Designing a minibinder against a YhcH/YjgK/YiaL family protein

A phenylalanine on one of the target's strands offers an aromatic surface to a binder, in a site that also holds amide and charged side chains. The target is a YhcH/YjgK/YiaL family protein from Methylotenera, and the binder is a helical protein of 79 residues. All structures and changes in binding here come from computation, not experiment.

Target sequence: MIIDTIDNIQRYAAMHALFPHVFEYIKTTDLLALPNGKHAILNDDIFVLIQRGIGQTKAESKLECHRKYIDIQLVLNGTDEMGWNPLADCQQAIDTFNTANDVHFFEDAPLNWLATPTNKFCIFFPEDAHSGMVSEHHLHKAVFKIAVNPTNQP

Starting binder: DDFRERIEDIIDSFFQQGEINSSKYLRLRKAAKDPRFRDLFQEYLERLQEVSDEESRFELFQEIYEELEEEEERLERQQ

Co-folded model of the target and the binder:
Amino acid sequence: MIIDTIDNIQRYAAMHALFPHVFEYIKTTDLLALPNGKHAILNDDIFVLIQRGIGQTKAESKLECHRKYIDIQLVLNGTDEMGWNPLADCQQAIDTFNTANDVHFFEDAPLNWLATPTNKFCIFFPEDAHSGMVSEHHLHKAVFKIAVNPTNQP
Amino acid sequence: DDFRERIEDIIDSFFQQGEINSSKYLRLRKAAKDPRFRDLFQEYLERLQEVSDEESRFELFQEIYEELEEEEERLERQQ
């Protein structure tokens, strides 16, 4: 996993073939003006979820992982106190992996809490179990989904 | 059954669109498997079909979630 400030994001461009596309989108798009919900960026290989609202508590949150998509979670306003474990440290799975939603949830408590304020981001790969929307206050964030194995290679 | 799949597809759609967080998603998915909430979900499934804009969908979601919480509390008082 990665946590950093948006000004440093280009440091990670070589980690995935489509990261430069995502970083250019962030640079050239008024994310604050996007309405809530899903916005396609590059067919099914890249999309973003725009979320606004009061967050959940740490106790309510559950660790989750994804297999098809990498997450880049950028905080636009507020602070998201994201939980994190290596997936290998999760032992208490909730049900089975949900292929349709590309998600698996865990009852394991996070070993780490990543305070992610405005203009900071996290990158979560499939090996990163994470929780989000953790705040007592209003939170505005962008969750980019990047296909691990894209169909449109640059 | 077909009803349960339809309600689960709607809950999944809210999650996939980023409209609900993980705790609400898991709570709703658990409740969708419980026959005690079938009438509640049937009513709101039909109302969700008639709503197309994001603001109205969000308002209706808040109503459904609050009614679910009230019904869960009512059932707990019966035990």

Each variant is compared with its parent, the best design so far. Mutated residues always belong to the binder, and the residues they contact belong to the target.

What happens with tyrosine in place of Phe15, serine in place of Asn21 and histidine in place of Glu54? Phe15 rests on the target's Val103 and Phe105, Asn21 lies against Gln56 and Met133, and Glu54 grazes Asn36.

Result: The variant scores level with the parent, which stays. Tyr15 adds a hydrogen bond to Glu64, but the shorter Ser21 hardly reaches its partners, and the binder's Ser22 and Ser23 each lose a bond to Gln56. These changes may cancel.

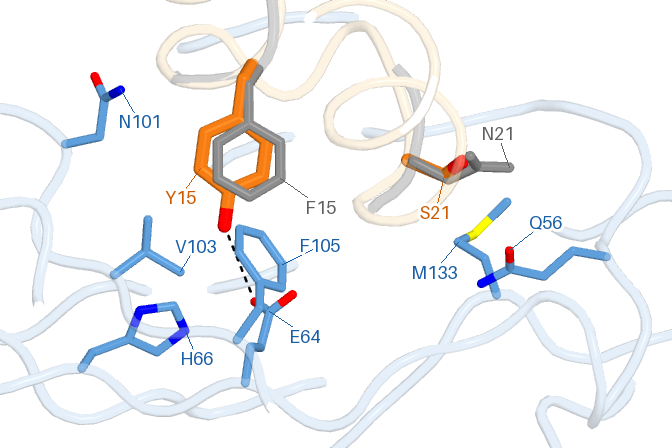
Tyrosine in place of Phe15 and serine in place of Asn21 near the target's Gln56, Glu64, Phe105 and Met133, with old side chains gray, new ones orange and target residues blue. The close-ups each come from a single predicted structure, whose polar contacts are dashed; the discussion ignores those that don't recur across predictions.

How does the binder fare with tryptophan in place of Gln17, isoleucine in place of Ser23 and glutamine in place of Glu54? Gln17 leans on Lys38, Ser23 bonds to Gln56 and touches Glu60, and Glu54 is peripheral.

Result: The predicted effect is negative, and no reliable placement emerges. Isoleucine cannot make serine's side-chain hydrogen bond and tryptophan may be too bulky, though neither explanation can be checked.

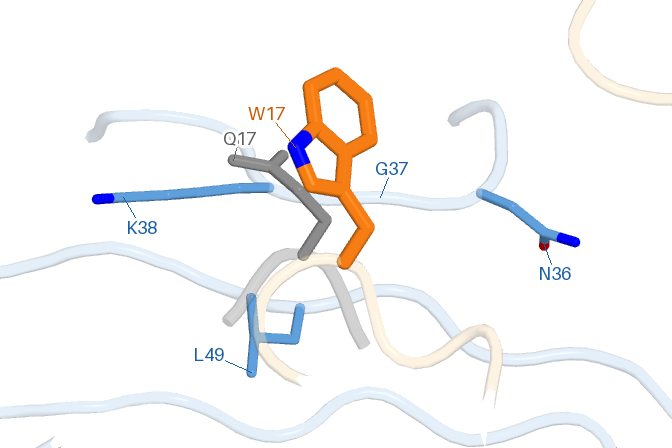
Tryptophan in place of Gln17, with the target's Asn36, Gly37, Lys38 and Leu49.

What about asparagine in place of Gln16, histidine in place of Tyr25 and aspartate in place of Glu54? Gln16 hydrogen-bonds to Asn101 and the backbone of Ala100. Tyr25 bonds to Asn98 and Asn101 and sits on Phe105, while Glu54 only skims Asn36.

Result: This is a poorer predicted binder, with an uncertain position on the target. The shorter side chains at 16 and 25 may fall short of their partners.

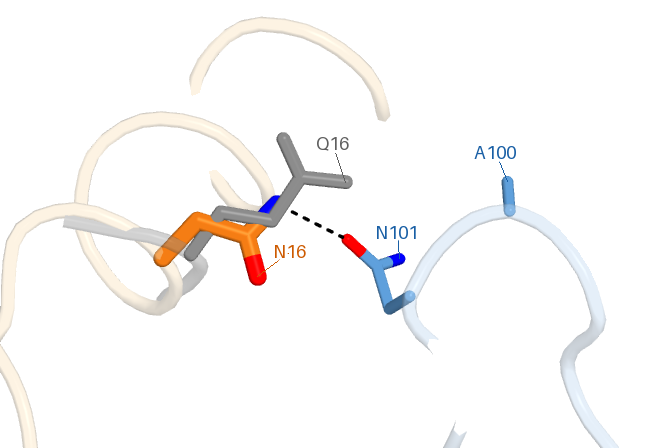
Asparagine in place of Gln16, with the target's Ala100 and Asn101.

What comes of tyrosine in place of Phe15, asparagine in place of Gln17, histidine in place of Ser23 and arginine in place of Lys33? The old residues contact, in order, Val103 and Phe105, Lys38, Gln56 and Glu60, and Asp95, the last through a salt bridge.

Result: A predicted gain makes this the new parent. Tyr15 bonds to Glu64 while staying on Phe105, and Asn17 brushes Gly37, Lys38 and Leu49. His23 keeps a backbone bond to Gln56, and Arg33 keeps the salt bridge. The tyrosine hydroxyl may help, but it appeared earlier without a net gain, so credit belongs to the set.

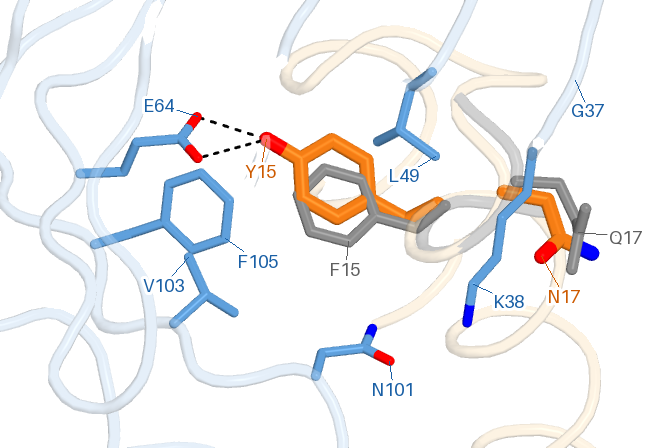
Tyrosine in place of Phe15 and asparagine in place of Gln17, with the target's Lys38, Leu49, Glu64 and Phe105.

What follows from leucine in place of both Tyr15 and Gln16, isoleucine in place of Leu26 and tyrosine in place of Arg29? In this parent, Tyr15 contacts Glu64 and Phe105, Gln16 lies against Asn101, Leu26 rests on Lys62 and Phe105, and Arg29 grazes Asn98.

Result: The predicted loss is large, and the binder cannot be placed with confidence. Removing two polar groups and reshaping the side chain at 26 may disturb too much at once.

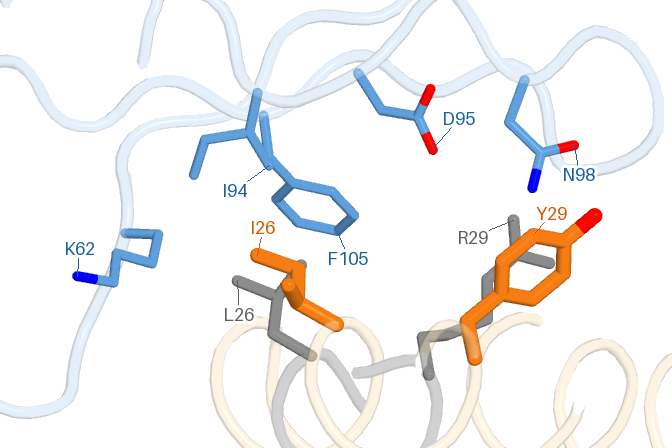
Isoleucine in place of Leu26 and tyrosine in place of Arg29, with the target's Lys62, Asn98 and Phe105.

What is the effect of phenylalanine in place of Tyr25 and leucine in place of both Lys30 and Ile64? Tyr25 bonds to Asn98 and sits on Phe105, and the other two have no lasting target contact.

Result: The variant scores above the parent and replaces it. Phe25 lies against Asn101 and Phe105, Leu30 just reaches Ile94, and Leu64 stays clear. Elsewhere, the binder's Asn17 gains a backbone-to-backbone bond with Lys38, and Ser22 bonds to the target's Glu64 as Tyr15 leaves it and Phe105 for Asn101. The hydroxyl at 25 seems dispensable, and the interface may settle better without it.

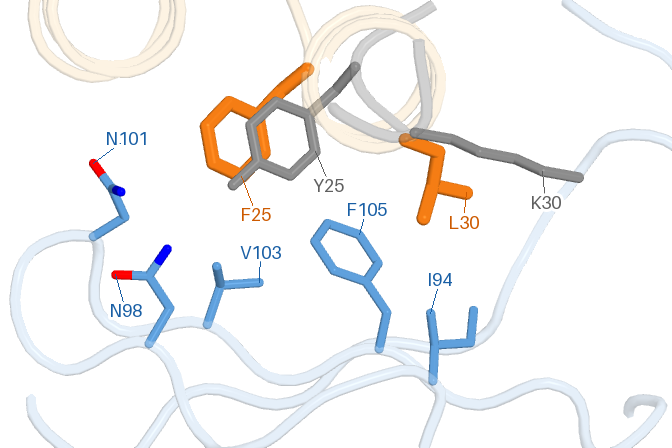
Phenylalanine in place of Tyr25 and leucine in place of Lys30, with the target's Ile94, Asn101 and Phe105.

What happens with tyrosine in place of Asn17, asparagine in place of Gly18 and glutamate in place of Arg33? Asn17 makes the backbone bond with Lys38, Gly18 skims Gly37, Lys38, Leu49 and Ile50, and Arg33 pairs with Asp95.

Result: This is a much poorer predicted binder, lacking a dependable pose. Larger residues may crowd the end of the first helix, and glutamate would be expected to repel Asp95.

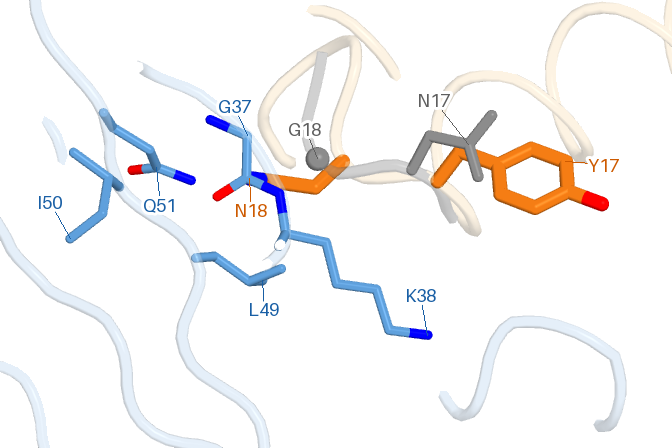
Tyrosine in place of Asn17 and asparagine in place of Gly18, with the target's Gly37, Lys38, Leu49 and Ile50.

How about glutamate in place of Asp12, tyrosine in place of Phe25 and arginine in place of Leu26? Asp12 bonds to Asn101, Phe25 covers Asn101 and Phe105, and Leu26 nestles among Lys62, Ile94 and Phe105.

Result: The variant scores far below the parent. Glu12 keeps its bond, Tyr25 bonds to Asn98 and Asn101, and Arg26 reaches the backbone of Glu60. However, position 26 loses Ile94 and the binder's Arg33 loses its salt bridge. A positive charge beside Lys62 probably suits this greasy patch poorly.

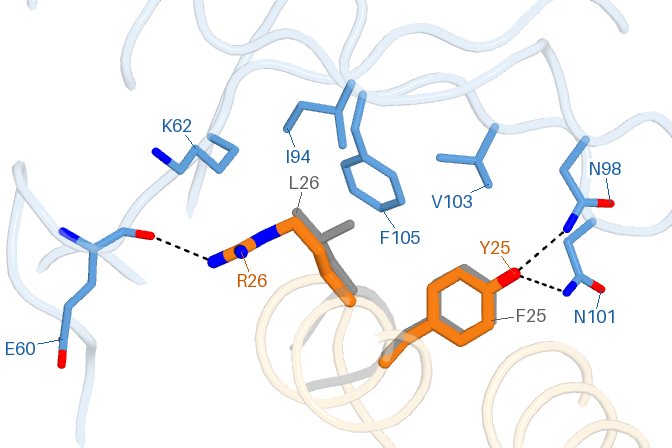
Tyrosine in place of Phe25 and arginine in place of Leu26, with the target's Glu60, Lys62, Ile94 and Phe105.

What comes of aspartate in place of Asn21, serine in place of Leu30 and glutamate in place of Arg33? Asn21 lightly touches Gln51 and Met133, Leu30 grazes Ile94, and Arg33 pairs with Asp95.

Result: There is a predicted loss. Asp21 settles against Met133, but Ser30 and Glu33 hold on to nothing. The broken salt bridge is a likely contributor.

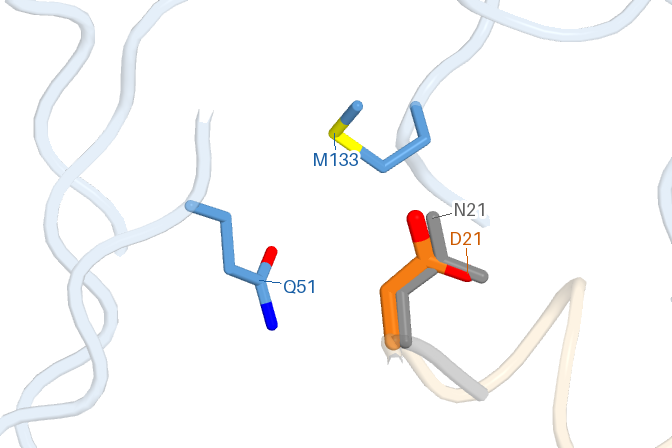
Aspartate in place of Asn21, with the target's Gln51 and Met133.

How does the binder fare with leucine in place of Glu19, serine in place of Arg29 and lysine in place of Glu69? Of these, only Arg29 meets the target, brushing Asn98.

Result: This is a better predicted binder and becomes the parent. Leu19 skims Asn36 and Gly37, Ser29 and Lys69 make no lasting contact, and the binder's His23 comes to rest on Glu60. These small changes do not explain the gain.

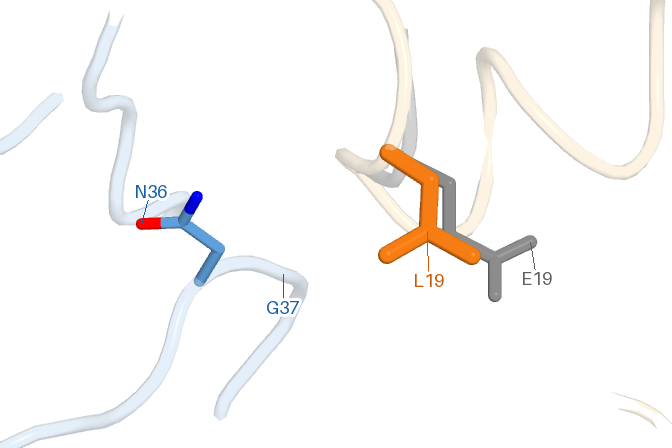
Leucine in place of Glu19, with the target's Asn36 and Gly37.

What about tryptophan in place of Gln16, valine in place of Asn21, glutamate in place of Leu26 and histidine in place of Arg27? Gln16 bonds to Ala100 and Asn101, Asn21 lies on Met133, Leu26 fills its patch by Ile94, and Arg27 grazes Glu60.

Result: The predicted effect is strongly negative. Trp16 spreads over Phe47, Tyr69, Asn101 and Asp102 but makes neither of glutamine's bonds. Glu26 forms a salt bridge with Lys62 yet loses Ile94, Val21 adds Gln51, and His27 is out of contact. The new contacts apparently cannot make up for the lost ones.

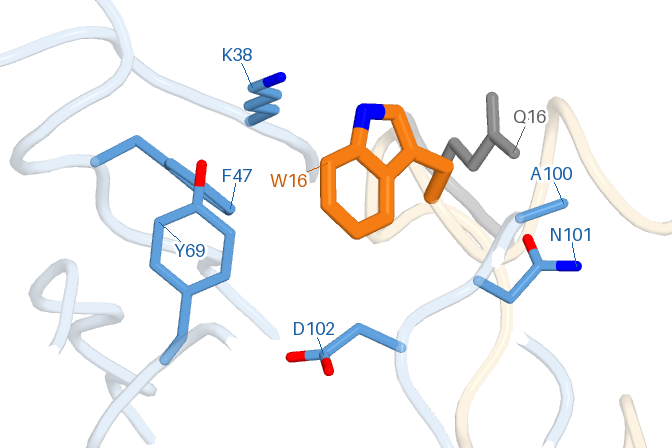
Tryptophan in place of Gln16, with the target's Phe47, Tyr69, Asn101 and Asp102.

What follows from glutamate in place of Asp12, phenylalanine in place of Tyr15, methionine in place of Leu26 and tyrosine in place of Leu30? Asp12 and Tyr15 contact Asn101, Leu26 touches Lys62, Ile94 and Phe105, and Leu30 just reaches Ile94.

Result: A large predicted loss follows. Glu12 and Phe15 stay with Asn101, and Tyr30 rests on Ile94 and bonds to Asp95. Met26 loses Ile94, hinting that leucine's shape matters as well as its hydrophobicity, though the contacts hardly account for so large a drop.

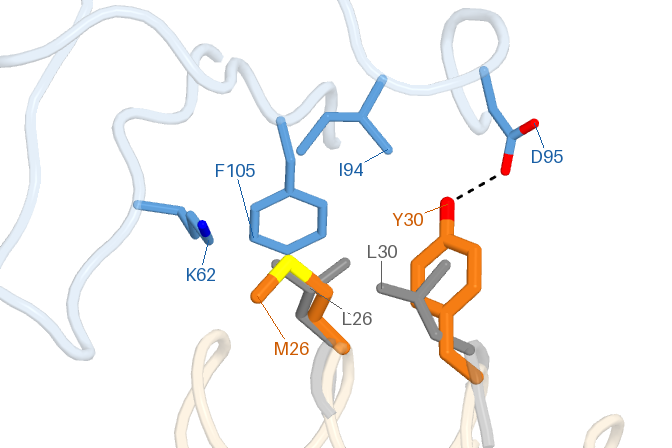
Methionine in place of Leu26 and tyrosine in place of Leu30, with the target's Lys62, Ile94, Asp95 and Phe105.

What is the effect of serine in place of Asp12, glutamine in place of Lys24 and threonine in place of Ser52? Only Asp12 engages the target, bonding to Asn101.

Result: Predicted binding is essentially unchanged, and the parent stays. Ser12 makes the bond too, so it seems not to need a charge. The other two remain out of contact.

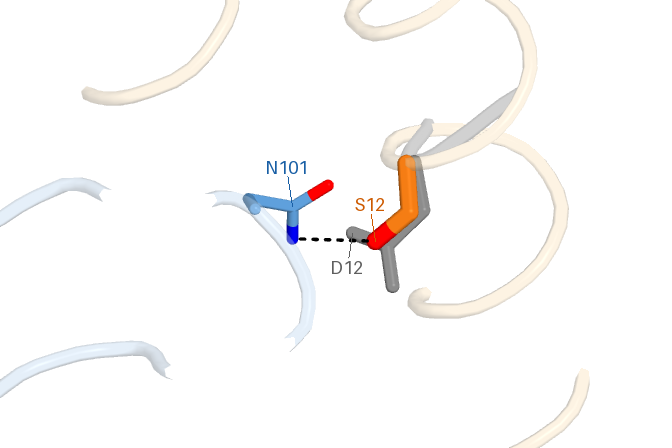
Serine in place of Asp12, with the target's Asn101.

What happens with phenylalanine in place of both Gln16 and Leu30, and asparagine in place of both Leu19 and Ser22? Gln16 bonds to Ala100 and Asn101, Ser22 bonds to Glu64 beside Phe105, and the leucines touch the target only lightly.

Result: The variant scores well below the parent, a large drop, and the binder shifts on the target. Asn22 bonds to Gln56, Glu64 and the backbone of Lys62, Phe30 meets Ile94, and Asn19 is out of contact. Phe16 loses both bonds, and the binder's Asn17 lets go of Lys38. Losing these anchors probably outweighs the additions.

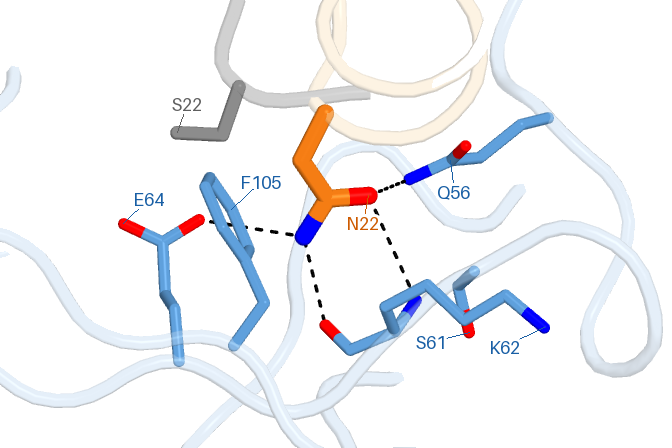
Asparagine in place of Ser22, with the target's Gln56, Lys62, Glu64 and Phe105.

How about glutamate in place of Asp12, proline in place of Gly18, and leucine in place of both Asn21 and Arg33? Asp12 bonds to Asn101, Gly18 skims the target around Lys38 and Leu49, Asn21 lies on Met133, and Arg33 pairs with Asp95.

Result: The predicted loss is large, with no trustworthy pose. Proline may distort the loop that glycine allows, and leucine cannot form a salt bridge.

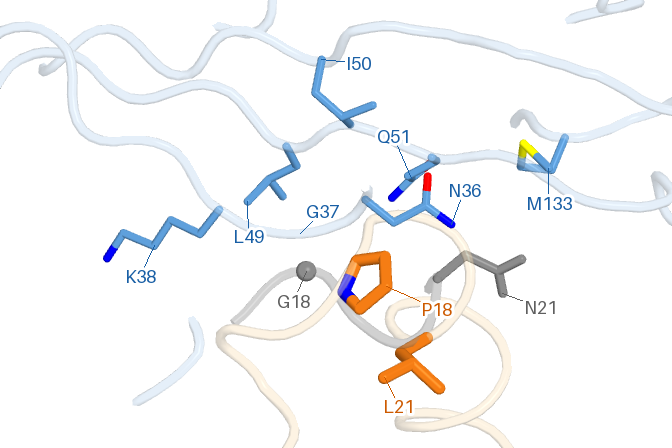
Proline in place of Gly18 and leucine in place of Asn21, laid onto the parent's pose, with the target's Lys38, Leu49, Gln51 and Met133.

What comes of serine in place of Asp12, threonine in place of Ser52 and arginine in place of Glu67? Asp12 bonds to Asn101, and the others have no lasting contact.

Result: The predicted effect is neutral, so the parent is kept. Ser12 again bonds to Asn101, suggesting that a small polar residue suffices, while Thr52 and Arg67 stay clear of the target.

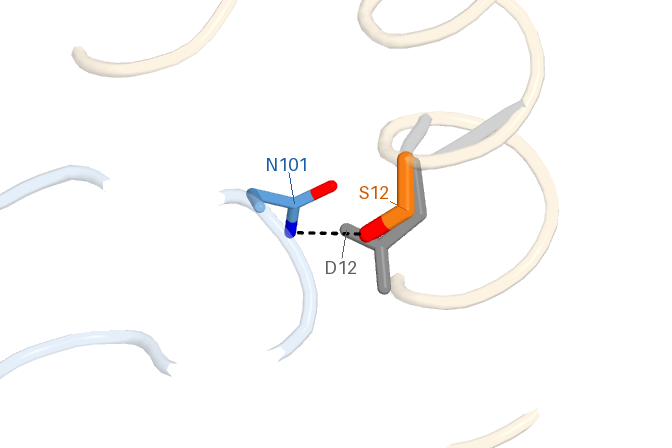
Serine in place of Asp12, beside the target's Asn101.

The best design carries Tyr15, Asn17, Leu19, His23, Phe25, Ser29, Leu30, Arg33, Leu64 and Lys69. It is a far better predicted binder than the start, and its interface is modelled with confidence.

Best design: DDFRERIEDIIDSFYQNGLINSHKFLRLSLAARDPRFRDLFQEYLERLQEVSDEESRFELFQELYEELKEEEERLERQQ

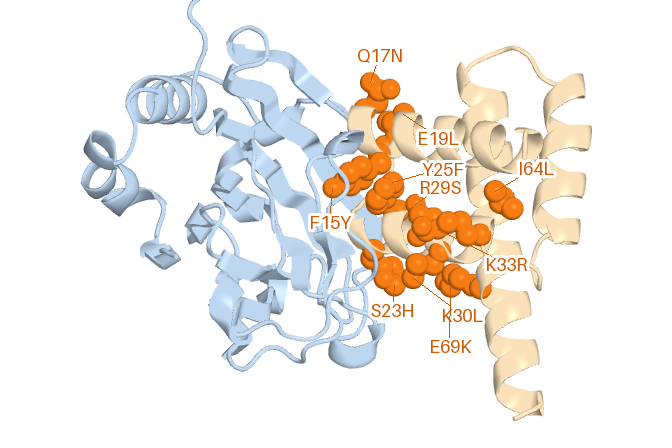
The whole final complex, with the target pale blue, the binder pale orange and side chains that differ from the start as orange spheres.

Because mutations came in groups, what this target wants is an inference. The predictions favor covering its Phe105 with the binder's Phe25 and Leu26, the leucine also reaching Lys62 and Ile94. Around the target's Asn101 they favor a small polar residue at binder position 12, tyrosine at 15, and glutamine at 16, which also bonds to the backbone of Ala100. The binder's Asn17 holds the backbone of Lys38, Ser22 bonds to Glu64, His23 meets Gln56 and Glu60, and a positive side chain at 33 pairs with Asp95.

The predictions argue against large rings at binder positions 16 and 17, replacing Gly18 or Leu26, and removing the positive charge at 33. They favor keeping the existing anchors over trading them for new contacts.